# Side-chain swaps in a minibinder against ribosome hibernation promoting factor

The starting design is a 64-residue minibinder that lays its first strand alongside a strand of its target, ribosome hibernation promoting factor from Gammaproteobacteria.

Target: MKIRISGHHVEITEGIKQSIENKFAKISKHYPSIMAIDSTITVEPHQQKLEVTTHYEGTKVTVNASDKQLYAAIAKVAKKLQVALARRKGVLSAKLNEKYVVKQSNLYQPA

Starting design: MEIEVTQYDKQGRIITREIIKIGENTRISEFYFRGNLVRVTYYRKINGEWVIVKIKRYKSELNQ

Predicted complex (target, then binder):
Amino acid sequence: MKIRISGHHVEITEGIKQSIENKFAKISKHYPSIMAIDSTITVEPHQQKLEVTTHYEGTKVTVNASDKQLYAAIAKVAKKLQVALARRKGVLSAKLNEKYVVKQSNLYQPA
Amino acid sequence: MEIEVTQYDKQGRIITREIIKIGENTRISEFYFRGNLVRVTYYRKINGEWVIVKIKRYKSELNQ
């Protein structure tokens, strides 16, 4: 997996890099099919904003978060990404289970 | 795993770029300033912590 971080008018400290590395490494372990995560960090007058984009199972997933503290914005965006990926994974699993349940239902009720 | 960190100025030009290549027990950080390789930092994992074992510094990019 490749993690790309782009900072626009923002200093990306070693602590910030470590935070992103740790948060997204956890995501990588749960979603090994993801090839890349792209993060853009921008400074706004009263907040730090992160926009994170990845591709999962043929779908582009984009989430964003803002906070006065960059570390907090990172934690928020990582949680939003995890939720979005889990929701997409659940939809795919439900479609597979729906096909399986229909097939098992037919076999279980041969009458 | 590979981490690429890019910082841009107000004109959208790259100021710094860092490429961090992370293996099981090794970590290599390549740091670029305005497109020129400035240093490479080599790490080893010792007791679960990344410890610097070598730094290579480059001067050719500072000829400006």
């Amino acid at each position: 997996m490749k993690i790309r971080i782009s900072g626009h008018h923002v200093e990306i400290t070693e602590g910030i890099k470590q935070s992103i590395e740790n948060k997204f490494a956890k995501i990588s372990k749960h979603y090994p099919s993801i090839m890349a995560i792209d993060s853009t960090i921008t400074v706004e007058p009263h907040q730090q904003k992160l926009e994170v984009t990845t591709h999962y199972e043929g779908t582009k997933v984009t989430v964003n978060a803002s906070d006065k503290q960059l570390y907090a914005a990172i934690a928020k965006v990582a949680k939003k990404l995890q939720v979005a990926l889990a929701r997409r994974k659940g939809v795919l699993s439900a479609k597979l289970n729906e096909k399986y349940v229909v097939k098992q239902s037919n076999l279980y009720q041969p009458a | 795993m590979e981490i690429e960190v890019t910082q841009y100025d107000k004109q959208g030009r790259i100021i710094t770029r860092e490429i961090i290549k992370i293996g099981e027990n090794t970590r290599i950080s390549e740091f670029y300033f305005r497109g020129n390789l400035v240093r490479v930092t080599y790490y080893r994992k010792i007791n679960g912590e990344w410890v610097i074992v070598k730094i290579k510094r480059y001067k050719s990019e500072l000829n400006q």

Binder residues E2, E4, T6 and Y8 pair the strands through backbone hydrogen bonds. On one face, E2 and E4 form salt bridges with target K2. On the other, binder I3 and V5 nestle between the target's strand and helix, while binder E18 and R27 form salt bridges with target K17 and E21, respectively.

All structures and effects here come from computation, not from experiment. Each trial modifies the template, meaning the best design so far, and residues are the binder's unless marked as the target's.

## 1. Q7→Y/E18→R

Q7, on the first strand, rests against target I12, while E18, on the second, pairs with target K17 near target E14. What happens with tyrosine and arginine there?

The predicted effect is strongly negative, and no reliable binding pose emerges. Arginine may repel target K17, although the bulky tyrosine could also be responsible.

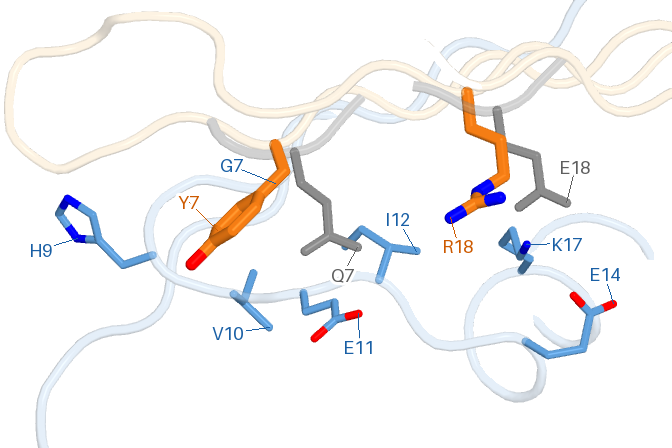
Q7→Y/E18→R near target I12, E14 and K17, with old side chains gray, new ones orange and target residues blue. Dashes in these pictures mark polar contacts in a single prediction; a bond that most other predictions lack is treated as absent in the text.

## 2. Q7→M/Y8→G

Q7 touches target I12, and its neighbor Y8 lies against target S6 and H8. How do methionine and glycine compare?

The predicted effect is negative. M7 reaches target G7, H8, V10 and I12, and G8 adds backbone hydrogen bonds, but the ring's packing disappears. That loss, or glycine's flexibility within a strand, may outweigh the gains.

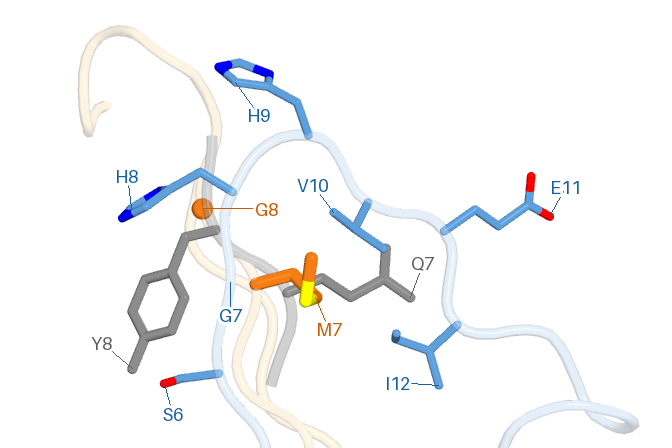
Q7→M/Y8→G beside target S6, G7, H8, V10 and I12.

## 3. E4→Q/K10→A

E4 lies against target K2 and pairs with its charge, and loop residue K10 leans on target H9. What follows from neutralizing both?

Together they have a negative predicted effect. Q4 keeps only its backbone bonds, E2 also loses its salt bridge to target K2, and A10 hardly reaches target H9. Lost charge pairing and lost packing are both plausible causes.

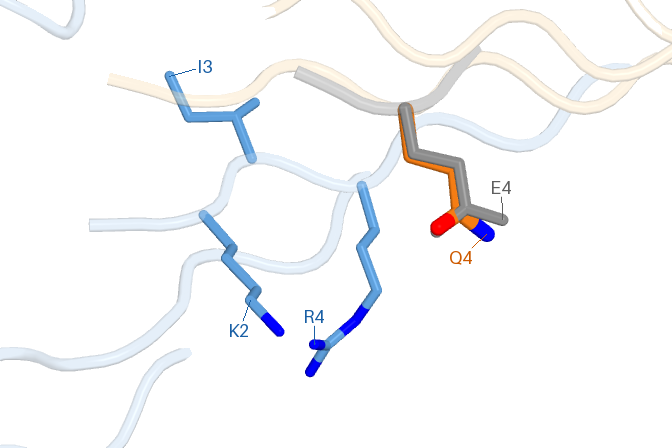
E4→Q beside target K2, I3 and R4.

## 4. M1→A/E4→R/T6→I

Along the first strand, M1 touches target E21, E4 pairs with target K2, and the T6 backbone bonds to target I5 and G7. What do alanine, arginine and isoleucine do here?

Their predicted effect is strongly negative, leaving the binder's placement uncertain. Arginine would bring positive charge near target K2 and R4, which suggests repulsion, but the swaps cannot be judged separately.

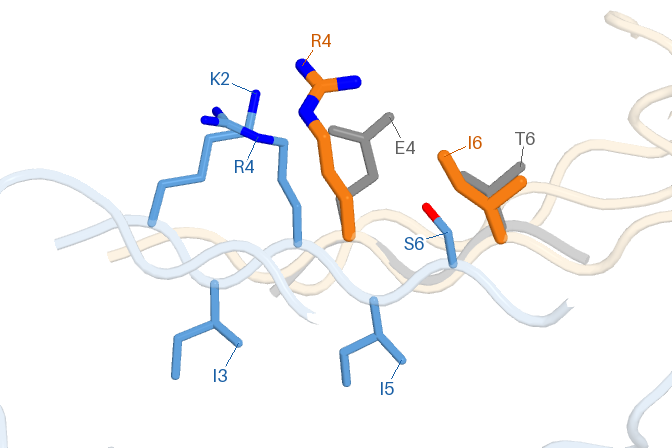
E4→R/T6→I laid onto the template's pose, near target K2, R4, I5 and S6.

## 5. Q7→T/Y42→T

Q7 contacts target I12, whereas Y42, on the fourth strand, has no lasting contact with the target. How does threonine fare at both positions?

The predicted effect is positive, and this variant becomes the template. T7 still touches target I12, and Y8 gains a backbone hydrogen bond with target H9. Threonine favors strands and may steady the end of the pairing, though either swap could contribute.

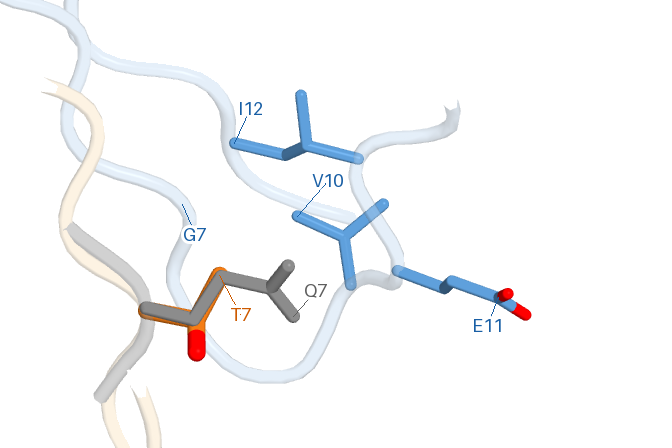
Q7→T near target G7, V10, E11 and I12.

## 6. Y8→L/E18→Q

Y8 rests on target H8, and E18 forms its salt bridge with target K17. What comes of trading the ring for leucine and the acid for an amide?

The result is a strongly negative predicted effect. L8 retains tyrosine's contacts, but Q18 offers target K17 only a hydrogen bond, and T7 parts from target I12. The missing charge may matter, as may a poorer fit of leucine against histidine.

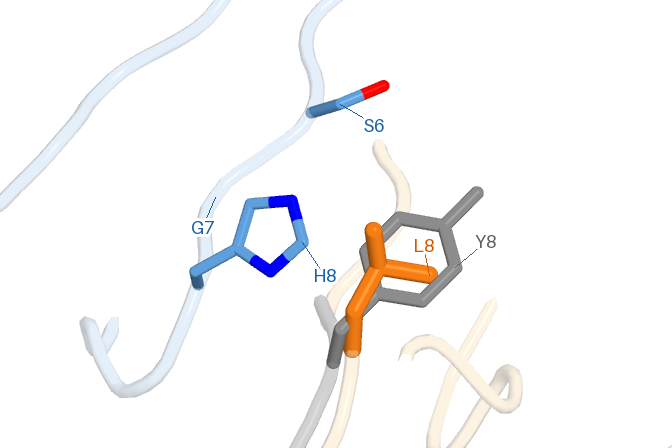
Y8→L beside target S6, G7 and H8.

## 7. E4→I/E18→I

E4 and E18 form salt bridges with target K2 and K17, respectively. What if both become hydrophobic?

The predicted effect is negative. I4 touches target K2, and I18 meets target I12 and K17. Packing on the target helix grows elsewhere, although E2 and V5 each lose some of theirs. The added nonpolar contact apparently does not repay the lost salt bridges.

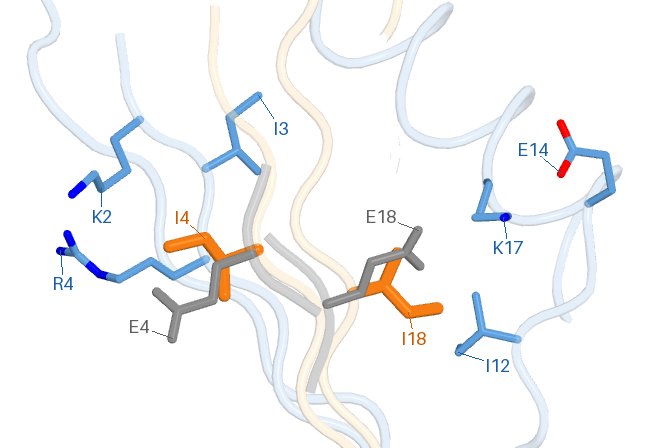
E4→I/E18→I near target K2, I12, E14 and K17.

## 8. I3→W/E18→L

Binder I3 sits against target I3 and E21, and E18 pairs with target K17. How does the interface respond to tryptophan and leucine?

Here the predicted effect is strongly negative, with no dependable pose. Tryptophan may crowd the space between the target's strand and helix, while leucine cannot form the salt bridge.

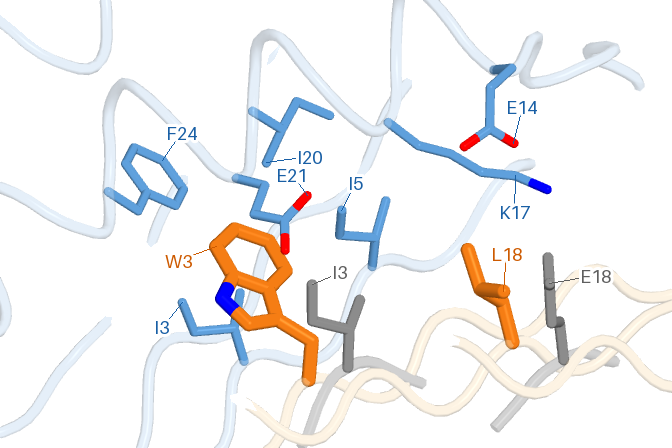
I3→W/E18→L among target I3, I5, K17, I20, E21 and F24.

## 9. G23→S/E30→W

Neither G23, in a loop, nor E30, on the third strand, consistently touches the target. What do serine and tryptophan change?

The pair has a positive predicted effect and joins the template. Neither new residue settles against the target, although E4 regains the packing against target K2 that it had at the start. The contacts explain little, so an influence on the binder's own fold is only a guess.

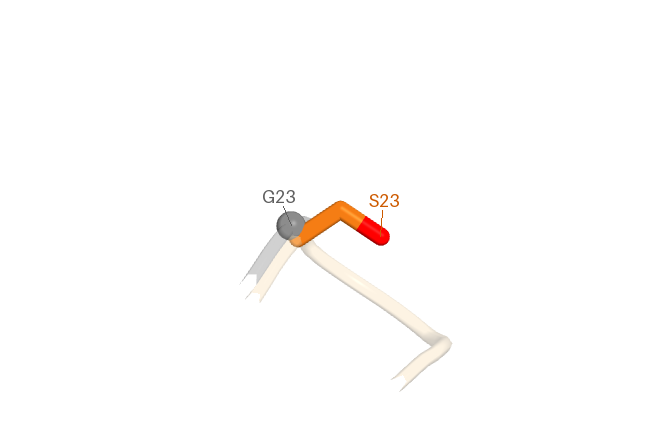
G23→S, with no target residue close enough to draw.

## 10. E2→D/I3→L

E2 lies along target K2 in a salt bridge, and binder I3 contacts target I3 and E21. What happens when each becomes a close chemical relative?

The predicted effect is about neutral, so the template stays. L3 keeps the same partners, while D2 holds its backbone bonds but loses touch with target K2. That salt bridge may be dispensable while E4 still pairs with the lysine.

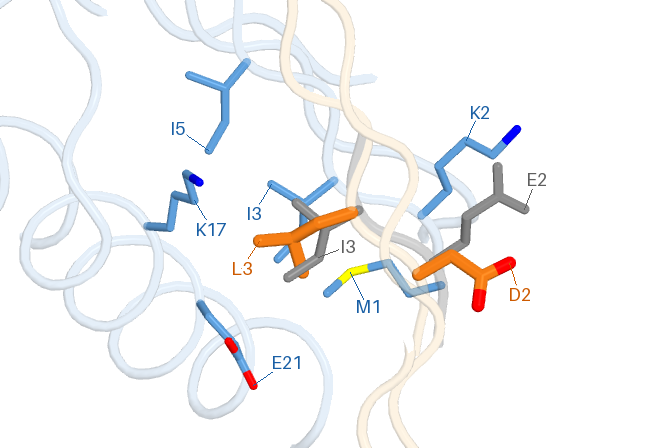
E2→D/I3→L near target M1, K2, I3 and E21.

## 11. V5→I/Y8→Q

V5 fits among target I5, I12 and K17, and Y8 lies on target H8 while its backbone bonds to target G7 and H9. How do isoleucine and glutamine fare?

Their predicted effect is strongly negative. Binder I5 misses target I5, Q8 loses target H8 and H9, and T7 leaves target I12. The larger residue at position 5 may displace the strand, or removing the ring may loosen its end.

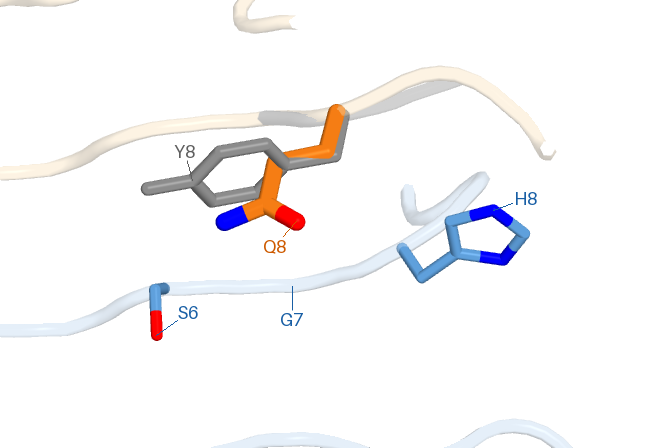
Y8→Q beside target S6, G7 and H8.

## 12. M1→N/F33→D/N63→E

Binder M1 rests against target M1 and E21, while F33, on the third strand, and N63, near the chain's end, lack stable target contacts. What follows from adding an amide and two acids in their place?

The predicted effect is positive, and all three swaps enter the template. N1 replaces methionine's packing with a hydrogen bond to the backbone of target M1, while D33 and E63 find no steady partner. The new bond may secure the strand's start, or the added negative charge may suit this lysine-rich target.

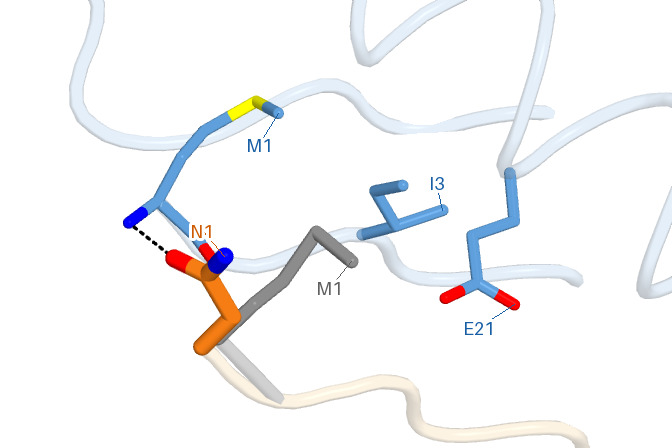
M1→N near target M1, I3 and E21.

## 13. T26→E/F31→Y

T26 and F31 lie on the third strand without persistent target contacts. What do glutamate and tyrosine bring?

The predicted effect is essentially neutral, and neither swap is kept. The new side chains do not engage the target either, which probably accounts for the result.

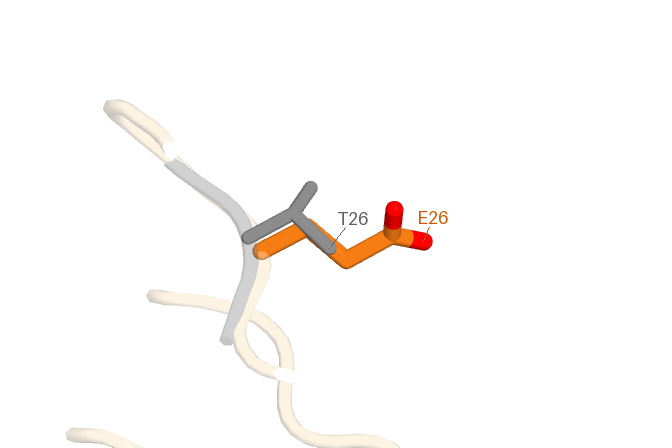
T26→E, with no target residue near enough to show.

## 14. E4→Q/Y8→A

The side chains of E4 and Y8 meet target K2 and H8, respectively. What happens with glutamine and alanine instead?

The combination has a strongly negative predicted effect. Backbone pairing survives, but both side-chain contacts vanish, along with the salt bridge from E2 to target K2. This suggests that strand pairing needs support from the side chains.

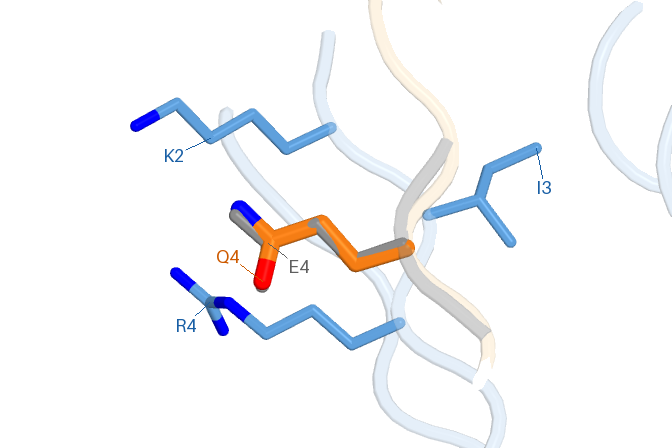
E4→Q alongside target K2, I3 and R4.

## 15. Q11→D/F31→Y/R44→K

Q11 is in a loop, F31 on the third strand and R44 on the fourth, none in regular contact with the target. How does this trio of swaps fare?

The predicted effect is roughly neutral, leaving the template unchanged. The replacements also make no lasting target contact, so they presumably alter little at the interface.

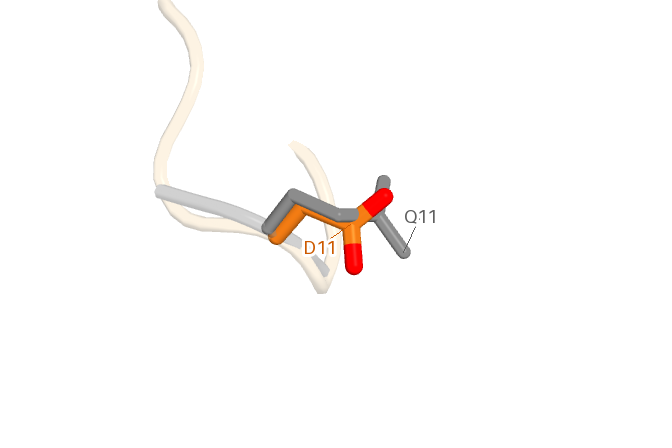
Q11→D, with no target residue within drawing distance.

## 16. Y8→P/D9→E

Y8 touches target H8 and pairs with the backbone of target G7 and H9, while loop residue D9 also hydrogen-bonds to target H9. What do proline and glutamate do?

The predicted effect is strongly negative, and the binder cannot be placed with confidence. Proline lacks the backbone amide hydrogen used in strand pairing, making it the likelier cause, though D9→E is not tested alone.

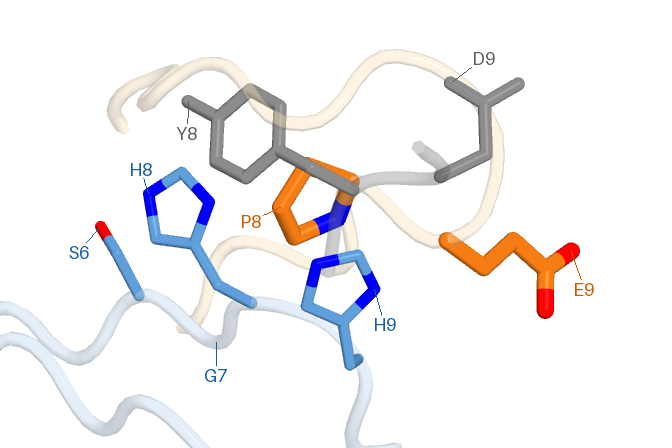
Y8→P/D9→E beside target S6, G7, H8 and H9.

## 17. I3→K/Y8→D

Binder I3 nestles against target I3 and E21, and Y8 against target H8. What if both positions carry a charge?

A strongly negative predicted effect follows, with no trustworthy pose. Although lysine could pair with target E21, it may be buried in largely nonpolar surroundings. Aspartate removes the ring and generally suits strands poorly, so either swap could be at fault.

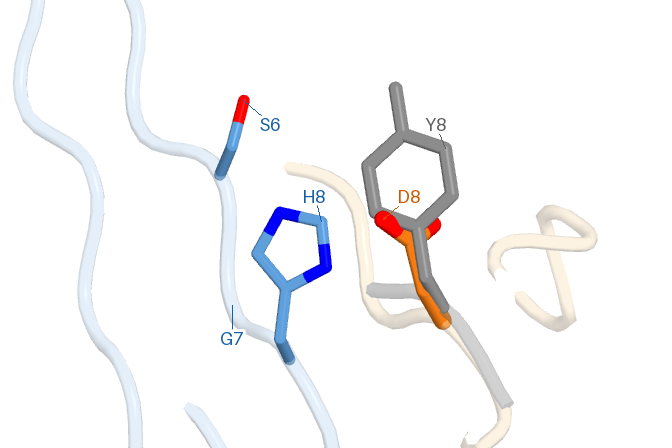
Y8→D laid onto the template's pose, near target S6, G7 and H8.

## What this target wants from a binder

The best design is the template from trial 12, carrying M1→N/Q7→T/G23→S/E30→W/F33→D/Y42→T/N63→E. Relative to the start, the combined predicted effect is strongly positive, and the interface is modelled with confidence.

Final design: NEIEVTTYDKQGRIITREIIKISENTRISWFYDRGNLVRVTTYRKINGEWVIVKIKRYKSELEQ

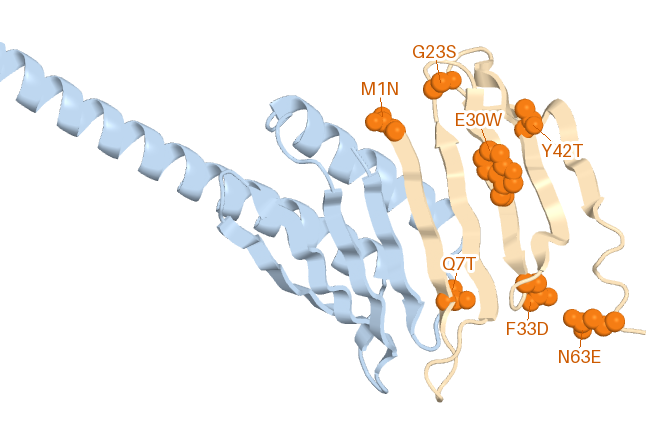
The whole final complex, with the target pale blue, the binder pale orange and side chains that differ from the start as orange spheres.

The predictions favor a binder strand whose backbone pairs with the target through positions 2, 4, 6 and 8, followed by D9 and K10 meeting target H9. They favor acids at positions 4 and 18, facing target K2 and K17, while position 2 appears to tolerate a shorter acid. R27 pairs with target E21 but is never varied.

For packing, they favor modest hydrophobic side chains, isoleucine or leucine at position 3 and valine at 5, along with tyrosine at 8 against target H8. Asparagine at 1 and threonine at 7 accompany gains, though T7 has no steady target contact in the final complex. Swaps away from the interface may also help, but every trial combines swaps, so each individual preference is an inference.

The predictions argue against neutralizing or reversing the charges at 4 and 18, placing great bulk or a charge at 3, and replacing Y8, whether or not the backbone pairing survives.